Editing an antibody Fv against a DUF3572 domain-containing protein

The target was a DUF3572 domain-containing protein from Kiloniellaceae.

Target sequence: MISEKEQAEQLAASALSWIAQDPDRLGRFLAICGVGPAEIRERVGDPAFMGGILDFLLAHEPDLIEFAEWAGVEPSFPMQIRPALPGGEDYHYS

Starting Fv: VH: EVQLVESGGGLVQPGGSLRLSCAASEFDFSDYAMSWVRQAPGKGLEWVSVIYTDGSTDYADSVKGRFTISRDNSKNTLYLQMNSLRAEDTGVYYCARDLYLIFFYWGQGTLVTVSS VL: DIQMTQSPSSLSASVGDRVTITCQASQDIRYEVNWYQQKPGKAPKLLIFDTLFSLTGVPSRFSASGSGTDFTFTISSLQPEDIATYYCHQNHSLPVTFGQGTRLEIK

The two are predicted to dock like this:
């Protein structure tokens, strides 16, 4: 059994791959994070950065729904698992 | 769906001038940096110039002082003014939508031939 | 300026073969290598950027690896539609530069 943190990290890695496939999504993501493409690779080991990837999805419902369909998960799952990564406390109260 | 269509290429004598245009559609043009990349016949690719969203620019050394990149966001159009053309400027000129100097979308190119 | 030395310059292989193209940077560029495919008479097409990320529609037989100065691009099982010239490209620093290309043909 993998932990909720490991599940959240796997989901965030999957989301990153999905974001990178579309240059328009990638551009928006990089602008929000204030990083270039090379920094993504260096940051993927940082749980706070991985939480930020999920936040990108959660901030825009059409992207969230499309990602969920692509990844084969329930659209509610990214919100449910977000608290397992740093900075996710706000989603518990929403 | 992103479309980039270059125009303005042609035959010109050494020392002459040409102005290339790239018409952009199906995306928010003002949100993206844009680059020109060229390819001499039968040769590899060479980056020429970039214009960023804030209007700042960079140039390859081989074209500095001779080429000027510009954009008109109200017309969704990228330009390359080429002056003092030389034979080595001959090639196909591509415009490209640029993200951190990675060229995700390309036009089909316009041919510039500089010959006497 | 960063030079990208690509090899081989040309390559013939049979359908189903594994194909490897290498690219060497003249200095450390971390993972900042991008791979383009150009079919005759067409514009280049980005396949893989930052060594790792594939764009939508790029077949899984295409992959890349490496870091620092030594990079590889691999086609695991060559298909007839893969006939093209392949370019590596660095965006680590200006001026951004390309390798000279590898022309791939089917035997």
């Amino acid at each position: 059994m993998i932990s909720e943190k490991e599940q959240a990290e796997q989901l965030a890695a999957s989301a990153l791959s999905w974001i990178a496939q579309d240059p328009d999504r990638l551009g928006r993501f990089l602008a929000i994070c204030g990083v270039g493409p090379a920094e993504i690779r260096e940051r993927v080991g940082d749980p706070a950065f991985m939480g930020g990837i999920l936040d990108f999805l959660l901030a825009h419902e059409p992207d969230l729904i499309e990602f969920a369909e692509w990844a084969g998960v329930e659209p509610s799952f990214p919100m449910q698992i977000r608290p397992a990564l740093p900075g996710g406390e706000d989603y518990h109260y929403s | 769906e992103v479309q980039l269509v270059e125009s303005g290429g042609g035959l010109v004598q050494p020392g002459g001038s040409l102005r290339l245009s790239c018409a952009a559609s199906e995306f928010d043009f003002s949100d993206y940096a844009m680059s020109w990349v060229r390819q001499a016949p039968g040769k590899g690719l060479e980056w020429v110039s970039v214009i960023y969203t804030d209007g700042s620019t960079d140039y390859a050394d081989s074209v500095k002082g001779r080429f000027t990149i510009s954009r008109d966001n109200s017309k969704n159009t990228l330009y390359l003014q080429m002056n003092s053309l030389r034979a080595e400027d001959t090639g196909v000129y591509y415009c490209a939508r640029d993200l951190y100097l990675i060229f995700f979308y390309w036009g089909q190119g316009t041919l510039v031939t500089v010959s006497s | 300026d960063i030079q990208m030395t690509q090899s081989p310059s040309s390559l013939s292989a049979s359908v189903g073969d594994r194909v490897t193209i290498t690219c060497q940077a003249s200095q450390d560029i971390r993972y900042e290598v991008n791979w383009y495919q150009q079919k005759p008479g067409k514009a280049p097409k980005l396949l893989i950027f930052d060594t790792l990320f594939s764009l939508t529609g790029v077949p899984s037989r295409f992959s890349a690896s490496g870091s620092g100065t030594d990079f590889t691009f691999t086609i695991s099982s060559l298909q007839p539609e893969d006939i093209a010239t392949y370019y590596c490209h660095q965006n680590h620093s200006l001026p951004v530069t390309f390798g000279q290309g590898t022309r791939l043909e089917i035997k």

Every structure and every effect on binding described here came from computational prediction, and none was measured in a laboratory.

The first mutant was L:S54L, and its predicted affinity for the target decreased relative to the starting design. (H: and L: mark the binder's heavy and light chains, each numbered sequentially, and unprefixed residues are the target's.) The edit replaced a small polar side chain in CDR-L2 with a larger hydrophobic one. Neither version could be placed reliably on the target, so no contact explained the drop. The starting design remained the running best.

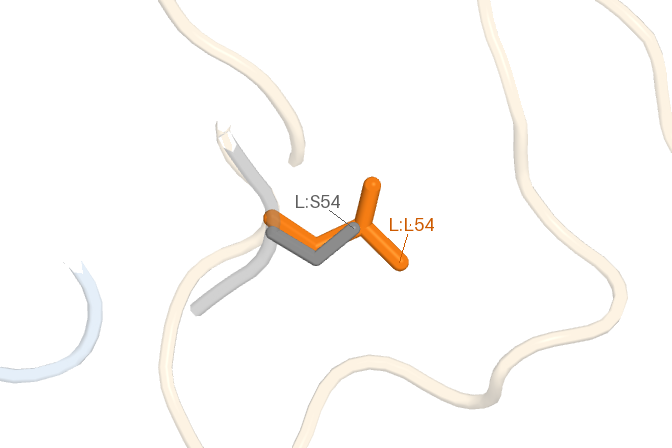
Close-up of L:S54L with the old side chain gray and the new one orange; target residues are blue in the close-ups, but none is near enough to appear here. Throughout, dashed lines are the polar contacts of just the one model drawn; the discussion ignores those that don't recur across predictions.

In the presence of H:Y100F, modelled binding appeared diminished. This took the hydroxyl off an aromatic ring in CDR-H3. The binding arrangement was uncertain both before and after, leaving it unclear what the hydroxyl had contributed, and the edit was dropped.

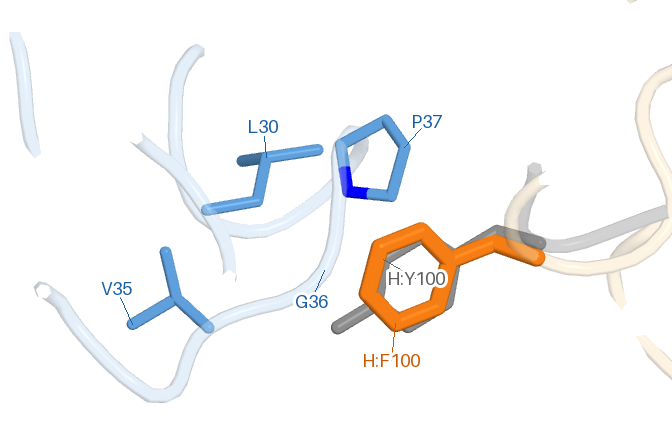
H:Y100F with target residues Leu30, Val35, Gly36 and Pro37.

When L:L55N was applied, the hold on the target was expected to weaken. A hydrophobic CDR-L2 side chain became a polar amide of similar size, but again there was no trustworthy complex from which to read a cause. The running best did not change.

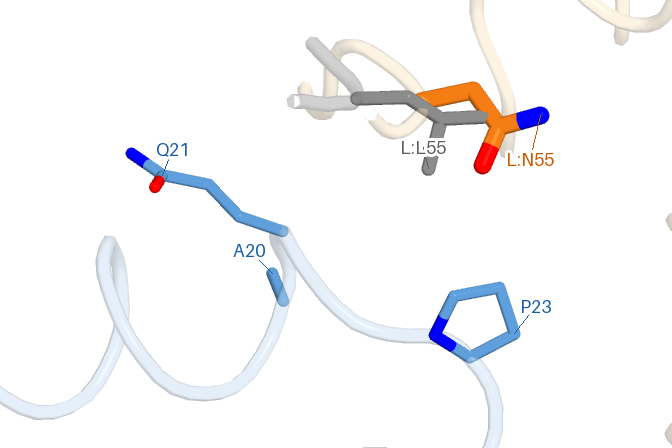
L:L55N with target residues Ala20, Gln21 and Pro23.

Following L:L52D, predicted affinity increased over the running best. The Fv now took up a well-defined position, with L:Asp52 in CDR-L2 forming a salt bridge to Arg41. A carboxylate can offer arginine both an opposite charge and hydrogen bond acceptors, which leucine cannot, so this pairing plausibly helped anchor the complex. The mutant became the running best.

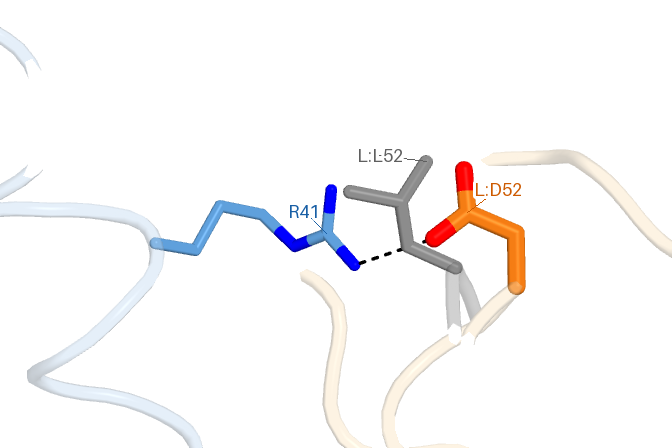
L:L52D with target residue Arg41.

With L:T51V present, computed binding appeared essentially unaffected. L:Thr51 in CDR-L2 only grazed Arg41, and valine, which has nearly the same shape with a methyl in place of the hydroxyl, did likewise. That hydroxyl seemed to matter little to the interface. The edit was not carried forward.

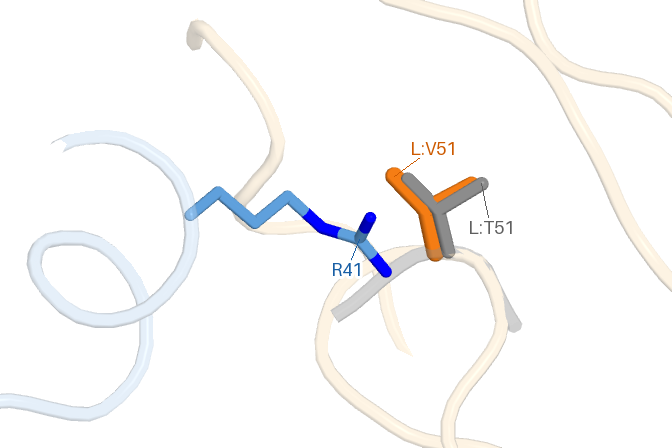
L:T51V beside the target's Arg41.

Once L:Y31S was applied, the interaction with the target was predicted to strengthen. L:Tyr31 in CDR-L1 had rested against Arg41, whereas serine only brushed Ala38 and Arg41. The gains appeared elsewhere: L:Arg30 formed a salt bridge with Glu39, and the framework residue L:Phe49 met Pro37. Removing the bulky ring may have let the light chain settle more closely, which would have been worth more than the ring's own contact. This became the running best.

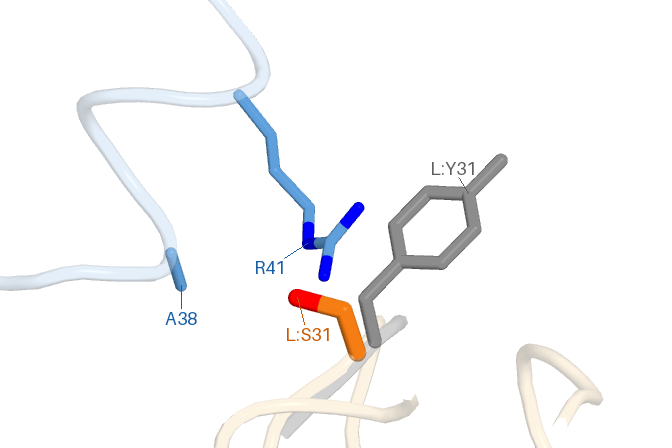
L:Y31S with target residues Ala38 and Arg41.

Predicted affinity following H:F104R decreased sharply against the running best. H:Phe104 in CDR-H3 had lain against Pro23 and Leu26, and with arginine there the Fv no longer had a dependable placement. Those nonpolar side chains suit an aromatic ring and would offer little compensation for pulling a charged group out of water. Phenylalanine stayed.

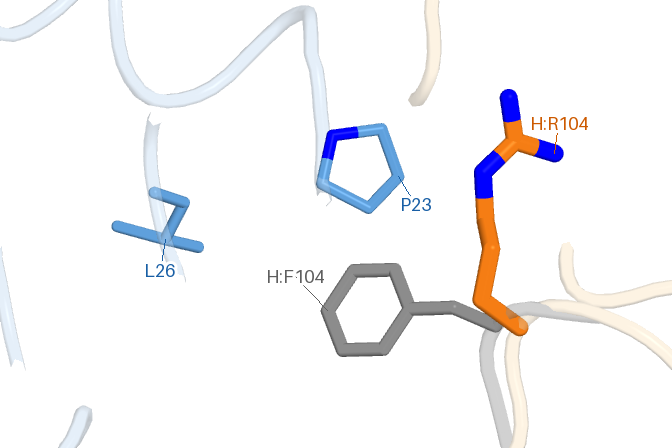
H:F104R with target residues Pro23 and Leu26.

In the presence of H:L99Y, modelled binding appeared greatly diminished. H:Leu99, also in CDR-H3, had fitted against Leu26, Gly27 and Leu30 on a helical stretch of the target, while the tyrosine mutant gave no reliable complex. A helical glycine leaves a shallow hollow between its larger neighbours, and a long, rigid ring with a polar tip was probably a poor match for it. The edit was discarded.

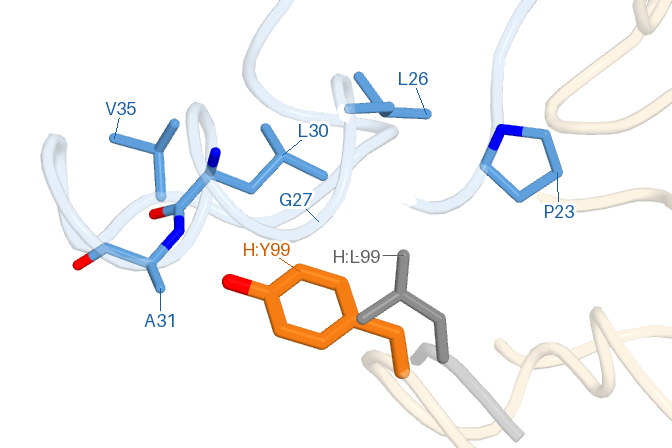
H:L99Y with target residues Pro23, Leu26, Gly27, Leu30, Ala31 and Val35.

When L:S31P was applied, binding was expected to weaken. Proline made fuller contact with Ala38 and Arg41 than serine had, but L:Arg30 ended up near the similarly charged Arg41. Across the interface, H:Leu99 lost Leu30, H:Tyr100 lost its packing against Val35, and H:Phe104 lost Leu26. Proline's restricted backbone may have shifted the way the whole Fv sat, buying local contact at the expense of CDR-H3. The running best kept serine.

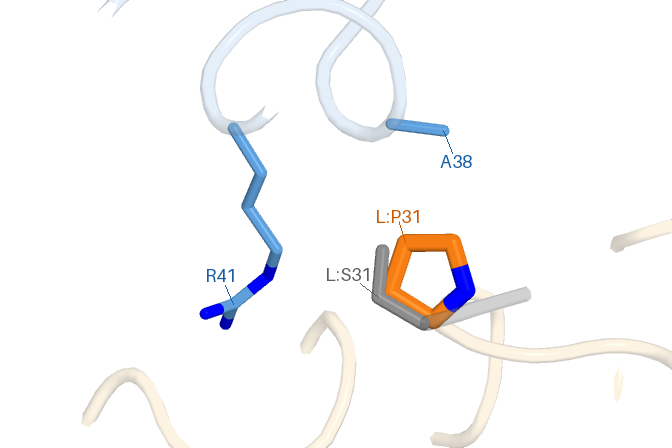
L:S31P beside the target's Ala38 and Arg41.

After L:T56R, computed affinity rose above that of the running best. L:Thr56 in CDR-L2 had hydrogen bonded to the backbone of Gln21 through both its main chain and its side chain. Arginine preserved the main-chain bond and lay against Gln21, though it also brought a positive charge close to Arg25. The packing of its long side chain perhaps outweighed the lost bond and the repulsion, but the contacts did not fully explain the gain. The edit joined the running best.

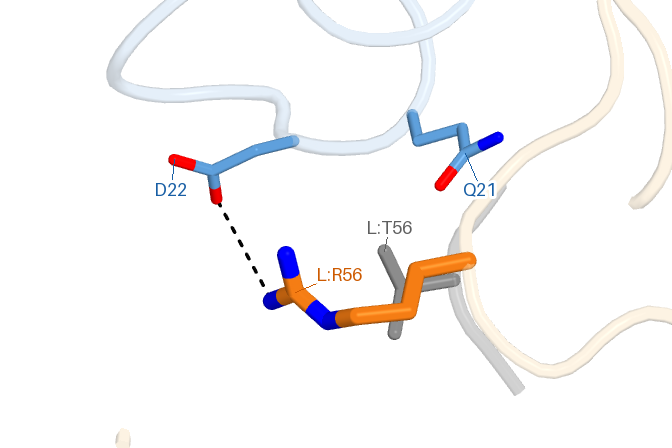
L:T56R with target residues Gln21 and Asp22.

With L:F49I in place, predicted binding appeared much reduced. Although it belonged to the framework, L:Phe49 had touched Ala20, Leu26 and Pro37, bridging parts of the target that are separated in sequence. With isoleucine, the placement of the Fv became uncertain. Hydrophobic character alone was apparently not enough, and the reach and flat face of the ring probably mattered. The edit was left behind.

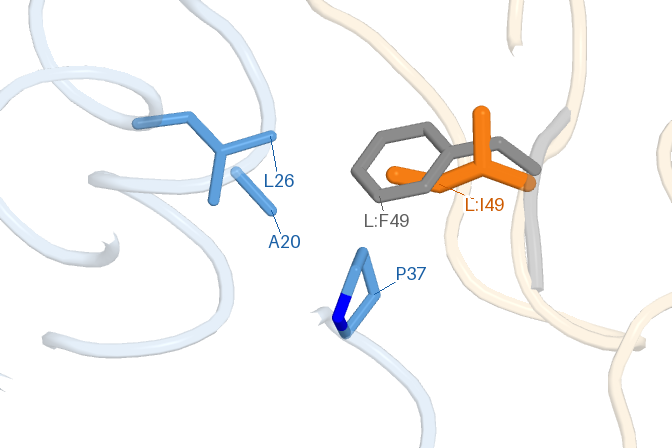
L:F49I overlaid on the earlier design's pose, with target residues Ala20, Leu26 and Pro37.

When L:L55Y was introduced, the hold on the target was predicted to weaken considerably. L:Leu55 had contacted Gln21 and Pro23, and tyrosine retained only Pro23. H:Phe104 also parted from Leu26, and L:Phe49 from Pro37. L:Arg56 was no longer close to Arg25, but any relief from that was insufficient. The larger ring may have nudged the binder off the hydrophobic surface, and leucine was retained.

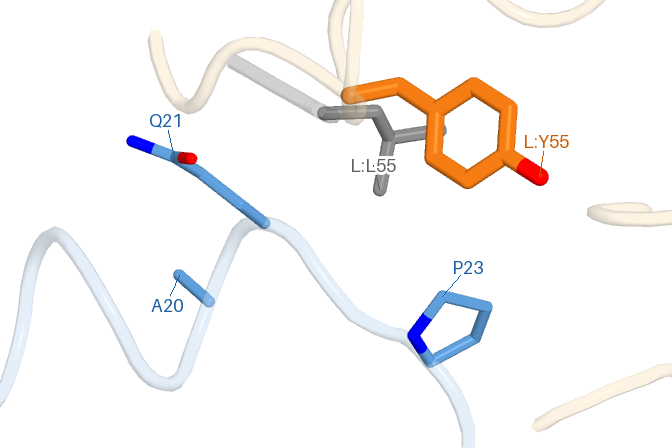
L:L55Y with target residues Ala20, Gln21 and Pro23.

Modelled affinity following H:F104G fell far below that of the running best. Glycine kept no lasting contact where the ring had covered Pro23 and Leu26. The losses spread, with H:Leu99 leaving Leu26 and Leu30 and L:Phe49 leaving Pro37, although L:Ser31 gained packing and a hydrogen bond with Arg41. Together with the arginine mutant, this suggested that the ring itself supported the surrounding interface, since removing it was costly even without adding a charge. The edit was not kept.

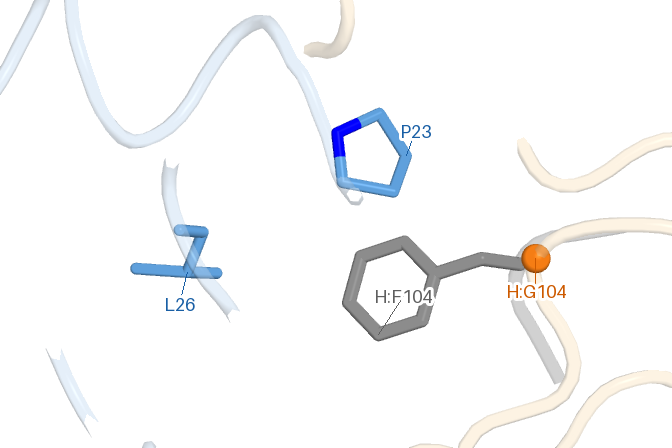
H:F104G beside the target's Pro23 and Leu26.

In the presence of L:S31Y, which restored the starting residue, computed binding appeared diminished. Tyrosine again leaned on Arg41, while the salt bridge from L:Arg30 to Glu39 and the contact between L:Phe49 and Pro37 disappeared. These were the very interactions that had arrived with serine, and H:Leu99 lost Leu30 as well. The reversal supported the idea that bulk here interfered with seating elsewhere. Serine remained in the running best.

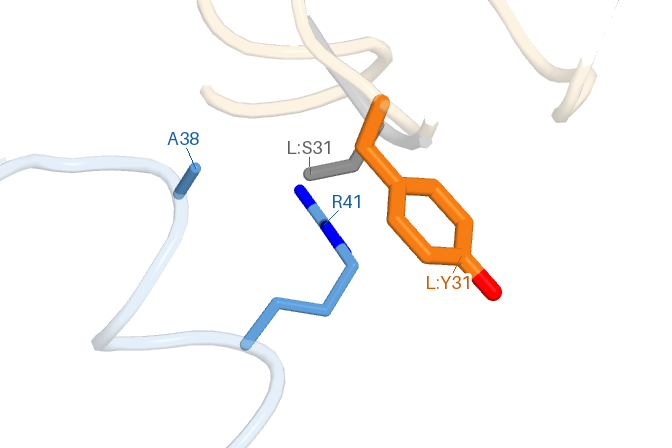
L:S31Y with target residues Ala38 and Arg41.

When H:A33D/H:L101N/L:F53W was applied, binding was predicted to strengthen. In CDR-L2, L:Trp53 kept the contacts that phenylalanine had made with Leu16, Ala20 and Arg41, and its larger ring also reached Pro37 and Ile40. Neither H:Asp33 in CDR-H1 nor H:Asn101 in CDR-H3 touched the target consistently, and nor had the residues they replaced. The wider hydrophobic coverage was a possible explanation, but no edit was tested alone, so the gain belonged to the set. All three were carried forward.

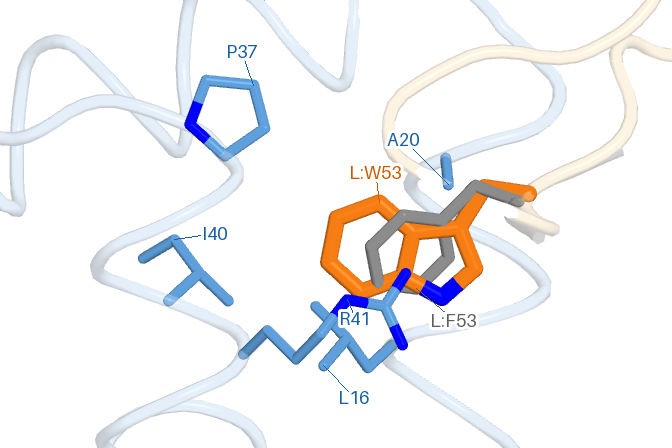
L:F53W with target residues Leu16, Ala20, Pro37, Ile40 and Arg41.

That mutant was the best overall, combining H:A33D/H:L101N with L:Y31S/L:L52D/L:F53W/L:T56R. It was predicted to bind far better than the starting design, and its interface was modelled with confidence.

Final Fv: VH: EVQLVESGGGLVQPGGSLRLSCAASEFDFSDYDMSWVRQAPGKGLEWVSVIYTDGSTDYADSVKGRFTISRDNSKNTLYLQMNSLRAEDTGVYYCARDLYNIFFYWGQGTLVTVSS VL: DIQMTQSPSSLSASVGDRVTITCQASQDIRSEVNWYQQKPGKAPKLLIFDTDWSLRGVPSRFSASGSGTDFTFTISSLQPEDIATYYCHQNHSLPVTFGQGTRLEIK

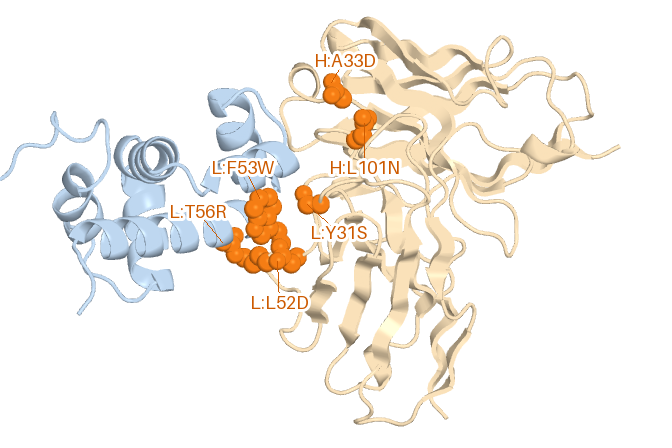
The whole final complex, with the target pale blue, the binder pale orange and the side chains that differ from the start shown as orange spheres.

For this target, the predictions favored closely fitted hydrophobic side chains over the surface formed by Ala20, Pro23, Leu26, Leu30 and Pro37. That meant aromatic rings at H:Phe104 and L:Phe49, and medium-sized aliphatic side chains at H:Leu99 and L:Leu55. H:Tyr100, preferred over phenylalanine, covered Leu30 and Val35 through Pro37 in the final model and hydrogen bonded to the Val35 backbone. H:Tyr105 added contact with Pro23, and L:Trp53 spanned Leu16 to Ile40, though neither contribution was isolated.

Around that patch, the predictions mostly favored complementary charges. Arg41 was met by the carboxylates of L:Asp50 and L:Asp52, Glu39 and Glu42 by L:Arg30, and Asp24 by H:Arg97, with only L:Asp52 tested directly. A small, unconstrained residue suited the site of L:Ser31, and the long side chain of L:Arg56 did well beside Gln21 despite the nearby Arg25. The changes to avoid, as far as predicted binding went, were replacing the central phenylalanines with nonaromatic residues, enlarging the interface leucines to tyrosine, making L:Leu55 polar, putting leucine in place of L:Ser54, and trading L:Ser31 for a bulky or rigid residue that gained local contact while loosening the hydrophobic centre.